# A nanobody against a Streptomyces peptidoglycan-binding protein

A tryptophan sits on a helix of our target, a peptidoglycan-binding protein from Streptomyces, with strands and loops making up much of the surrounding site. Our binder is a nanobody. All structures and binding effects here are computed estimates, which only experiments could confirm.

The target: MTAVVMTGSAGSPAQASEAQGVVSGGGYYKNDWDDEGIVSTSSHSRSNVAAMWQAVLWADKSLKPDGEPMSLADIDCVFGAQTQYTTKRWQHRYAAAGLVADGIVGPKTLSYAARKLDEAGGNRYVYQGLTADFEPTGRSVMFVRSSSGVWSMYRGDDLRTLYYNAATFTACG

The starting nanobody: QVQLQESGGGLVQAGGSLRLSCAASGSVDILSSMGWYRQAPGKQREFVAISFLEKTLYAGSVKGRFTISRDNAKNTVYLQMNSLEPEDTAVYYCNVNKHLQEYWGQGTQVTVSA

Structure prediction before any mutation:
């Protein structure tokens, strides 16, 4: 068993949801991702949260290094160089609003994504994809937030908790 | 496993109408999206319309002319295409997204002559 020890620097609090190991929160759903942890090529890189972010990139048709939009096959639960590049392209859409295109998914990046969530009934929330020009992509990602505030994502027949430290979707391999 | 069968394509003169149908076999629940994309020669496949949780979304280029509807009991989605223009000429593909599992039909040709 490998334990991840998160020691904050002096004056740096741990992210509450990251310390719990899951995407979590209560209250208004569009604000719920503003205290989440970091997912990047060097942090939580193989995880359900990485898959969740790749699904957001897919939904928004964010562009890969080869100029093609993210595909479903690219949602492989591994935050690698392709996901990093595609994340920078996604973040650049919000550069005028102050989002830094660093390819690192943290609370600020996730808070911008959460603005595109909408209610879908029964504690379900849907992310509806938009292009960089704010046109509908026709792509969507479905989530559930439990009564205790724990977020899960549907993927095929899987409804899996959004773990920072585990990749549990069947499609993760 | 979901299999999709489109029908209703054909040749129509500008200003005319067509109705496309797509029947899905297999397990498609109400949380799955069903919709239509199209691809003209030499162009990328583009979004046309989607039906999802009693909501509909349309590409700007077809809004007001096309209407998507869905019969969940029959696992069937329809696209009513009115006021057709030559620029609507394309292969129209049915799409089902079952929670990040995507299924495509073989496509049906729509040709709009001037």
């Amino acid at each position: 068993m490998t334990a991840v020890v998160m020691t904050g620097s002096a004056g740096s609090p741990a992210q509450a949801s990251e310390a719990q190991g899951v995407v979590s929160g209560g209250g208004y759903y569009k604000n719920d991702w503003d205290d989440e942890g970091i997912v990047s090529t060097s942090s939580h890189s193989r995880s359900n949260v990485a898959a969740m972010w790749q699904a957001v990139l897919w939904a928004d048709k964010s562009l890969k290094p080869d100029g093609e939009p993210m595909s479903l096959a690219d949602i492989d639960c591994v935050f690698g160089a392709q996901t990093q590049y595609t994340t920078k392209r996604w973040q650049h859409r919000y550069a005028a609003a102050g989002l830094v295109a660093d390819g690192i998914v943290g609370p600020k990046t996730l808070s911008y994504a959460a603005r595109k969530l909408d209610e879908a009934g029964g504690n379900r929330y849907v992310y509806q994809g938009l292009t960089a020009d704010f046109e509908p992509t026709g792509r969507s990602v479905m989530f559930v937030r439990s009564s205790s505030g724990v977020w899960s994502m549907y993927r095929g027949d899987d409804l899996r908790t959004l773990y920072y430290n585990a990749a549990t979707f069947t499609a993760c391999g | 496993q979901v299999q999709l069968q489109e029908s209703g394509g054909g040749l129509v003169q500008a200003g005319g109408s067509l109705r496309l149908s797509c029947a899905a076999s297999g397990s498609v629940d109400i949380l799955s999206s069903m919709g239509w994309y199209r691809q003209a020669p030499g162009k990328q496949r583009e979004f046309v319309a989607i039906s999802f949780l009693e909501k509909t979304l349309y590409a700007g280029s077809v809004k007001g002319r096309f209407t998507i509807s869905r019969d969940n009991a029959k696992n069937t989605v329809y696209l009513q295409m009115n006021s057709l223009e030559p620029e609507d000429t394309a292969v129209y593909y049915c799409n089902v997204n079952k929670h990040l599992q995507e299924y495509w039909g073989q496509g049906t040709q729509v040709t709009v002559s001037a």

Numbering runs sequentially along each chain, with no antibody scheme. The binder's CDR3 loop lies by that tryptophan, the target's Trp58, while its CDR1 and CDR2 loops meet target strands and its framework touches a target loop. Each step mutates the best design so far.

## CDR3 and the edge of CDR2

Should we count Asn97Gln as a downgrade from the starting design? No, it is a predicted upgrade. The binder's Asn97, in CDR3, only grazes the target's Trp58. Glutamine carries the same amide one carbon farther out and hydrogen-bonds to the backbone of the target's Gly138, so the extra reach probably explains the gain. We carry Gln97 forward.

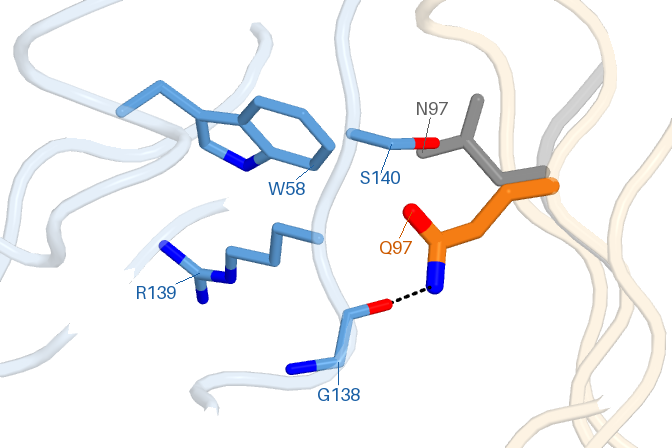
Asn97Gln near the target's Trp58, Gly138, Arg139 and Ser140, with the old side chain gray, the new one orange and target residues blue. Each close-up shows one of several predicted models, with close polar atoms joined by dashes; only those that persist from model to model count as bonds in the text.

Would ordering Ile50Leu + Leu53Val give us a better binder? No, the prediction is an equivalent one. In CDR2, leucine rests on the target's Gly138 just as isoleucine does. The shorter Val53 retains only a faint touch on the target's Ala120, suggesting that this contact matters little. We keep neither mutation.

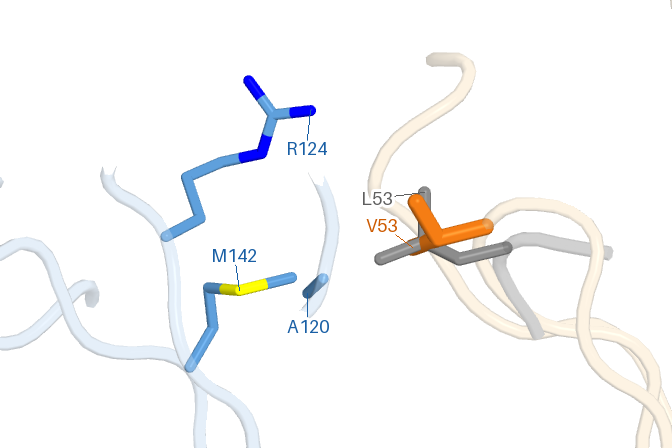
Leu53Val near the target's Ala120, Arg124 and Met142.

Does Leu100Ile disrupt association with the target? Yes, in the model it does. The binder's Leu100, in CDR3, nestles among the target's Ala55, Trp58, Leu72, Ile75, Met153 and Arg155, a largely hydrophobic pocket. Isoleucine, which branches closer to the backbone, picks up Val141 but loses Ala55, Leu72 and Ile75. The pocket seems sensitive to shape, and a new salt bridge from the binder's Glu102 to the target's Arg139 does not compensate. Leu100 stays.

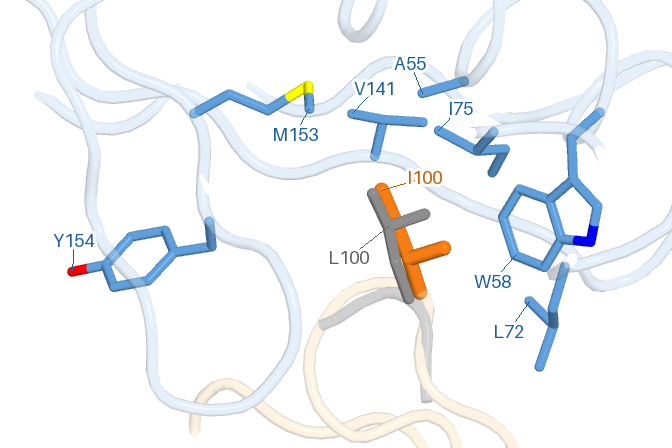
Leu100Ile among the target's Ala55, Trp58, Leu72, Ile75, Val141 and Met153.

Would Leu100Ala tighten or loosen the grip? It is predicted to loosen it greatly. The model no longer places the binder with any confidence, so we cannot read new contacts. Presumably a lone methyl group leaves empty the space that leucine fills.

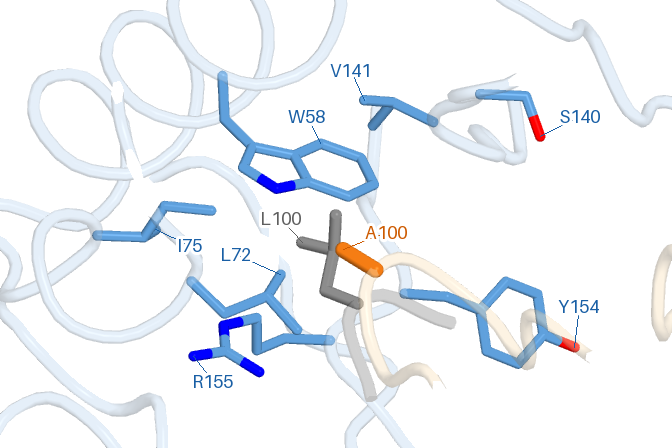
Leu100Ala with the target's Trp58, Leu72, Ile75 and Arg155.

## The target's strands, facing CDR1 and CDR2

Is Phe52Tyr + Leu53Ser a downgrade? No, it is computed to be essentially a lateral move. The binder's Phe52 lies against the target's Val126 and Met142. Tyrosine keeps Val126 and trades Met142 for contact and a hydrogen bond with Gln128, while Ser53 scarcely reaches the target's Ala120. These changes may cancel, or each may matter little. We leave both behind.

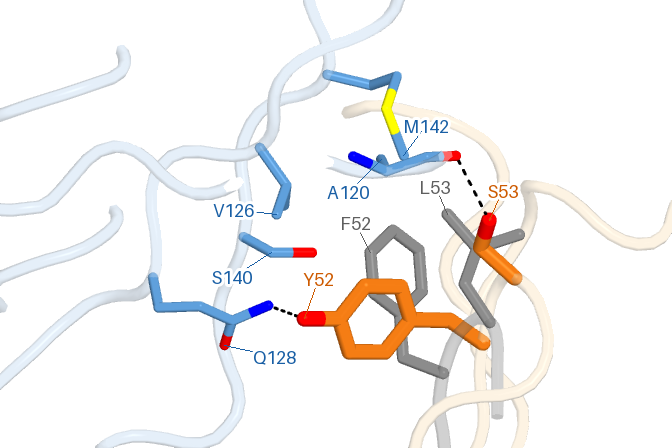
Phe52Tyr + Leu53Ser near the target's Ala120, Val126, Gln128 and Met142.

Would Leu31Asp + Glu54Thr give us a better binder? Yes, the prediction favors it. In CDR1, Leu31 merely leans on the target's Arg124, whereas aspartate pairs with its positive charge in a salt bridge. Position 54, in CDR2, has no lasting contact before or after. The bridge is the likelier cause, though this step cannot separate the mutations. Both join Gln97 in the best design so far.

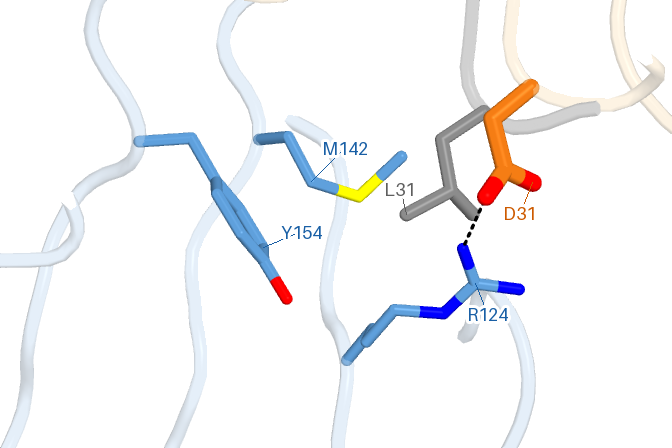
Leu31Asp near the target's Arg124, Met142 and Tyr154.

Does Phe52Ala disrupt association? No, predicted association is about the same. The binder's ring, now resting on the target's Val126 and Ser140, disappears, and alanine makes no lasting contact. Meanwhile the binder's Thr54 takes over from Leu53 against the target's Ala120. The ring appears dispensable, perhaps because CDR2 adjusts, but with nothing gained we keep Phe52.

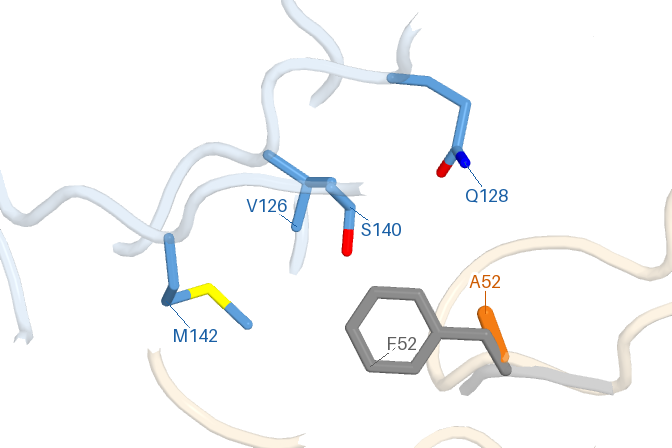
Phe52Ala near the target's Val126, Gln128, Ser140 and Met142.

## The CDR loops across the site

Would Leu57Ile + Leu100Gly tighten or loosen the grip? The model has it loosening sharply. In CDR2, Ile57 keeps leucine's contact with the target's Gln128 and adds Pro136. Gly100, with no side chain, only skims the target's Trp58, Leu72 and Arg155. Given the alanine result, the vacated pocket is the probable cause, although Ile57 is untested alone.

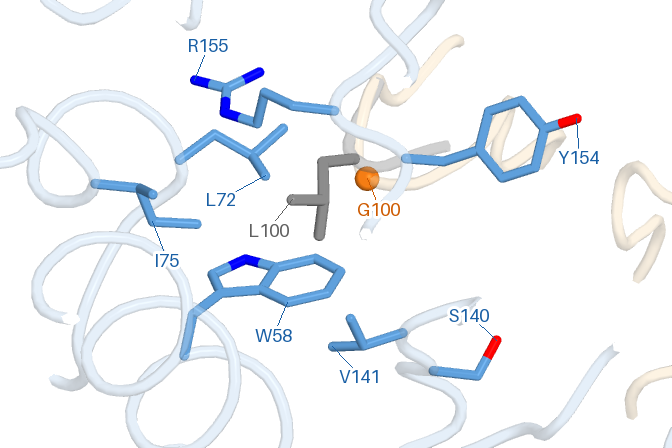
Leu100Gly with the target's Trp58, Leu72, Ile75 and Arg155.

Should Asp31Ile be considered a downgrade? Yes, a large one by prediction. The salt bridge to the target's Arg124 vanishes, and isoleucine finds no stable contact in its place. This single mutation supports our reading that the arginine is better met by a negative charge than by a hydrocarbon. Asp31 stays.

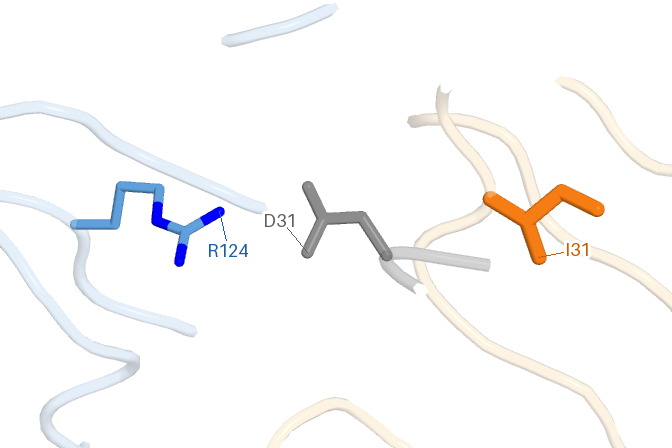
Asp31Ile beside the target's Arg124.

Would ordering Leu100Gln get us a better binder? No, we expect a much worse one. Glutamine still touches the target's Trp58, Leu72 and Arg155, and even hydrogen-bonds to the backbone of Tyr154, but it loses Ala55, Ile75 and Met153. That bond probably cannot repay the lost packing and the cost of drawing a polar amide out of water.

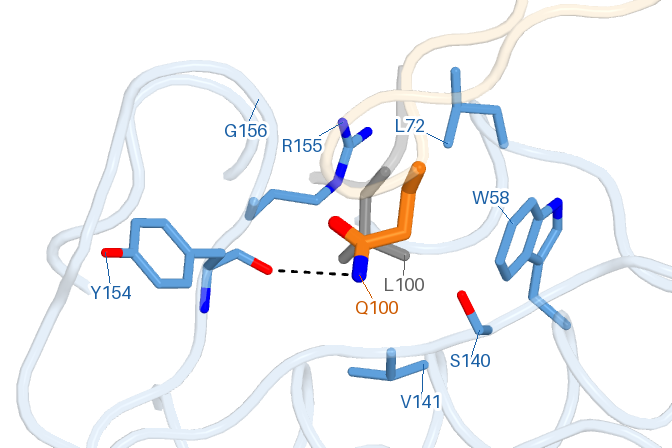
Leu100Gln near the target's Trp58, Leu72, Tyr154 and Arg155.

Does Phe52Leu + Leu53Ser disrupt association? Yes, according to the model. Leu52 only brushes the target's Val126, Gln128 and Ser140, and Ser53 lets go of Ala120. Since Ser53 is tolerated alongside tyrosine, suspicion falls on Leu52. Yet alanine there touches even less at no apparent cost, so lost contact cannot be the whole explanation.

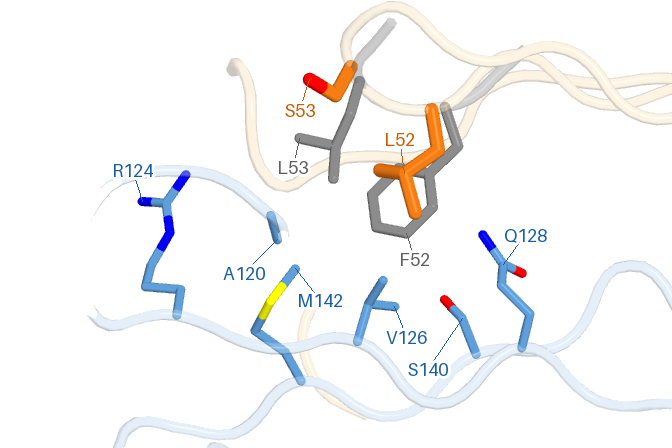
Phe52Leu + Leu53Ser near the target's Ala120, Val126, Gln128 and Ser140.

Would Gln101Thr tighten or loosen the grip? Probably neither, the model says. The binder's Gln101 lies against the target's Gly156, and the shorter threonine just grazes Gly156 and Leu72. This CDR3 position seems to contribute little, and we keep glutamine.

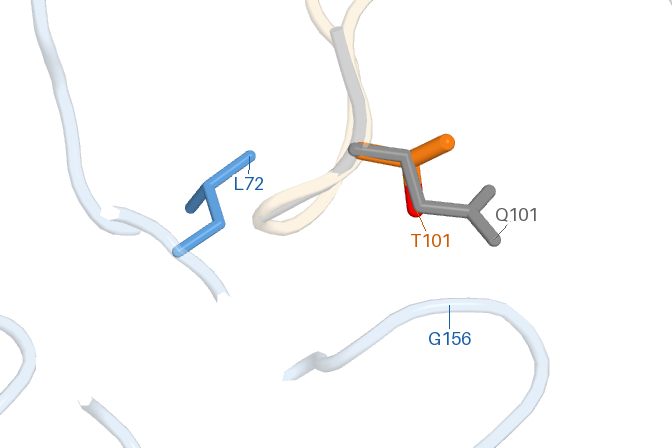
Gln101Thr near the target's Leu72 and Gly156.

Is Asp31Glu + Leu100Pro a downgrade? Yes, a severe predicted one. No reliable arrangement of the complex emerges, so we cannot tell whether glutamate preserves the bridge to the target's Arg124. Proline restricts the backbone and lacks leucine's reach, making it the stronger suspect, but the mutations are not separated.

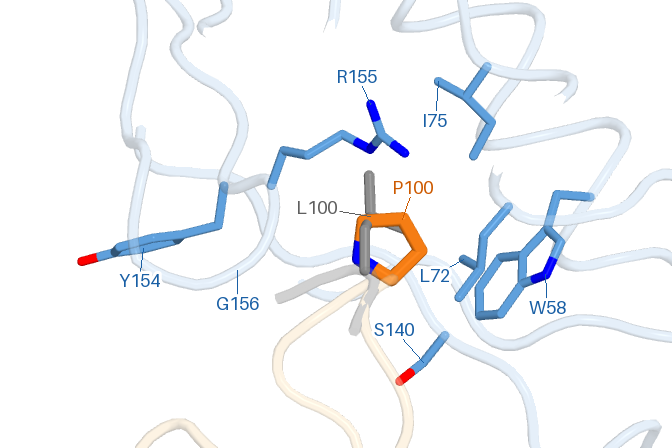
Leu100Pro with the target's Trp58, Leu72, Ile75 and Arg155.

Would His99Thr give us a better binder? No, a far worse one is predicted. The binder's His99 lies along the target's Tyr154 and Arg155, with a backbone-to-backbone hydrogen bond to Gly156. Threonine keeps that bond and the Tyr154 contact, and adds packing and a hydrogen bond at Met142, but loses Arg155. The target's Asp157 also gains a salt bridge with the binder's Lys98 while coming close to the like-charged Asp29 of the binder. Losing the flat ring may unsettle the fit, though these mixed changes do not clearly explain so large a drop.

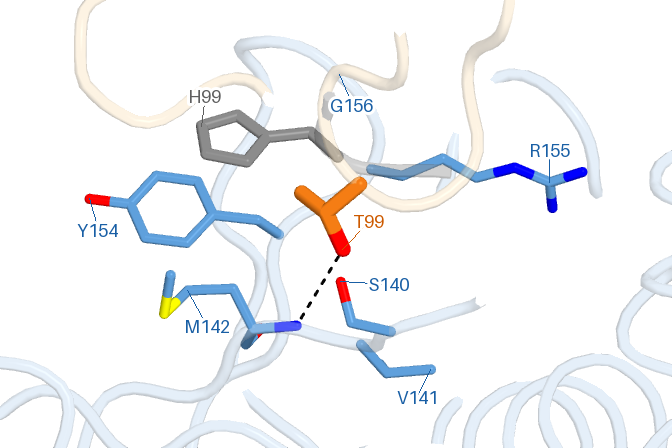
His99Thr near the target's Met142, Tyr154, Arg155 and Gly156.

Does Phe52Ile disrupt association? Yes, computed association weakens. Isoleucine makes only glancing contact with the target's Val126, Gln128, Ser140 and Met142, and the binder's framework Gly60 loses a backbone hydrogen bond to the target's Glu135. Perhaps a branched side chain sits awkwardly where either a flat ring or a small methyl can fit.

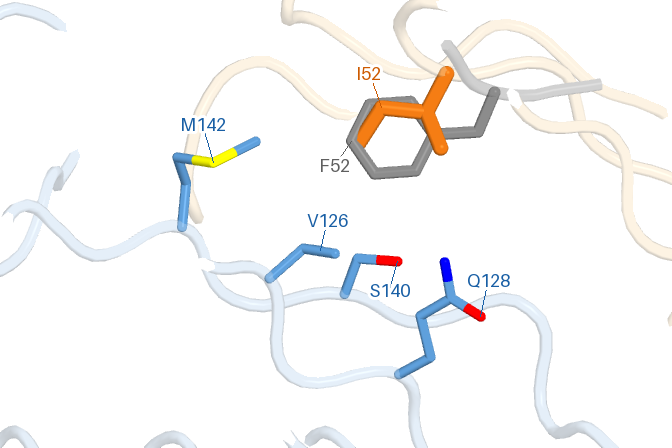
Phe52Ile near the target's Val126, Gln128, Ser140 and Met142.

Would Leu57Ser + Glu102Gly tighten or loosen the grip? It is expected to loosen it considerably. The binder's Ser57 touches the target's Pro136 instead of Gln128, and Gly102 nearly loses the contact that glutamate makes with the target's Leu72. The binder's Leu100, though unchanged, also slips away from the target's Ala55, Ile75 and Met153. A more flexible CDR3 may seat it poorly, but we cannot assign the loss to either mutation.

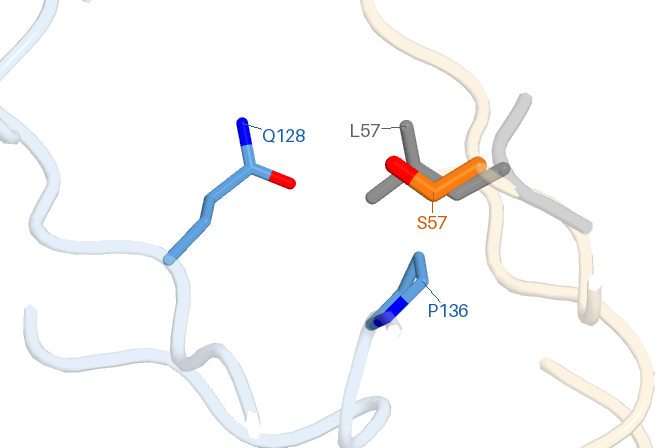
Leu57Ser near the target's Gln128 and Pro136.

Should we call Phe52Tyr + Leu100Phe a downgrade? Yes, the predicted loss is large. The binder's Tyr52 keeps the contacts with the target's Val126 and Ser140. Phe100 retains much of the pocket but exchanges the target's Ile75 for Val141. Since Tyr52 is tolerated in an earlier pairing, the likelier problem is a ring too bulky and rigid for leucine's place.

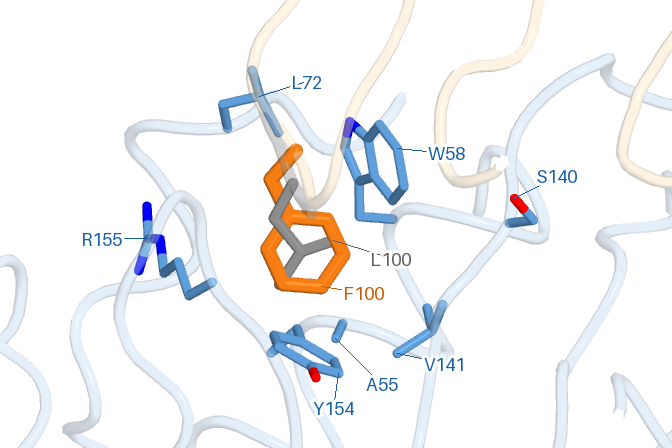
Leu100Phe among the target's Ala55, Trp58, Leu72, Val141 and Arg155.

## The whole interface

The best design overall carries Leu31Asp + Glu54Thr + Asn97Gln. It is predicted to bind far better than the start, with a confidently modelled interface.

Its sequence: QVQLQESGGGLVQAGGSLRLSCAASGSVDIDSSMGWYRQAPGKQREFVAISFLTKTLYAGSVKGRFTISRDNAKNTVYLQMNSLEPEDTAVYYCNVQKHLQEYWGQGTQVTVSA

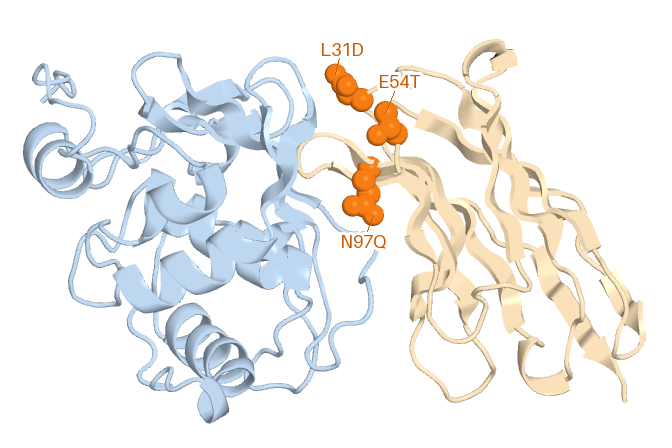
The final complex, with the target pale blue, the binder pale orange and the side chains that differ from the start as orange spheres.

What does this target want from a binder? The predictions favor leucine at binder position 100, filling the pocket by the target's Trp58. Around it, they favor histidine at 99 along the target's Tyr154 and Arg155, glutamine at 97 reaching the target's Gly138 backbone, and aspartate at 31 opposite the target's Arg124. The binder's Tyr37, Phe47 and Lys55 also make contacts, but are never varied.

Binder positions 50, 53 and 101 appear tolerant of the changes tried, and 52 accepts an aromatic ring or alanine. The predictions advise against leucine or isoleucine at 52, isoleucine at 31, threonine at 99, and trimming 57 and 102 together. Most consistently, they advise against replacing Leu100 with anything smaller, bulkier, polar or differently branched.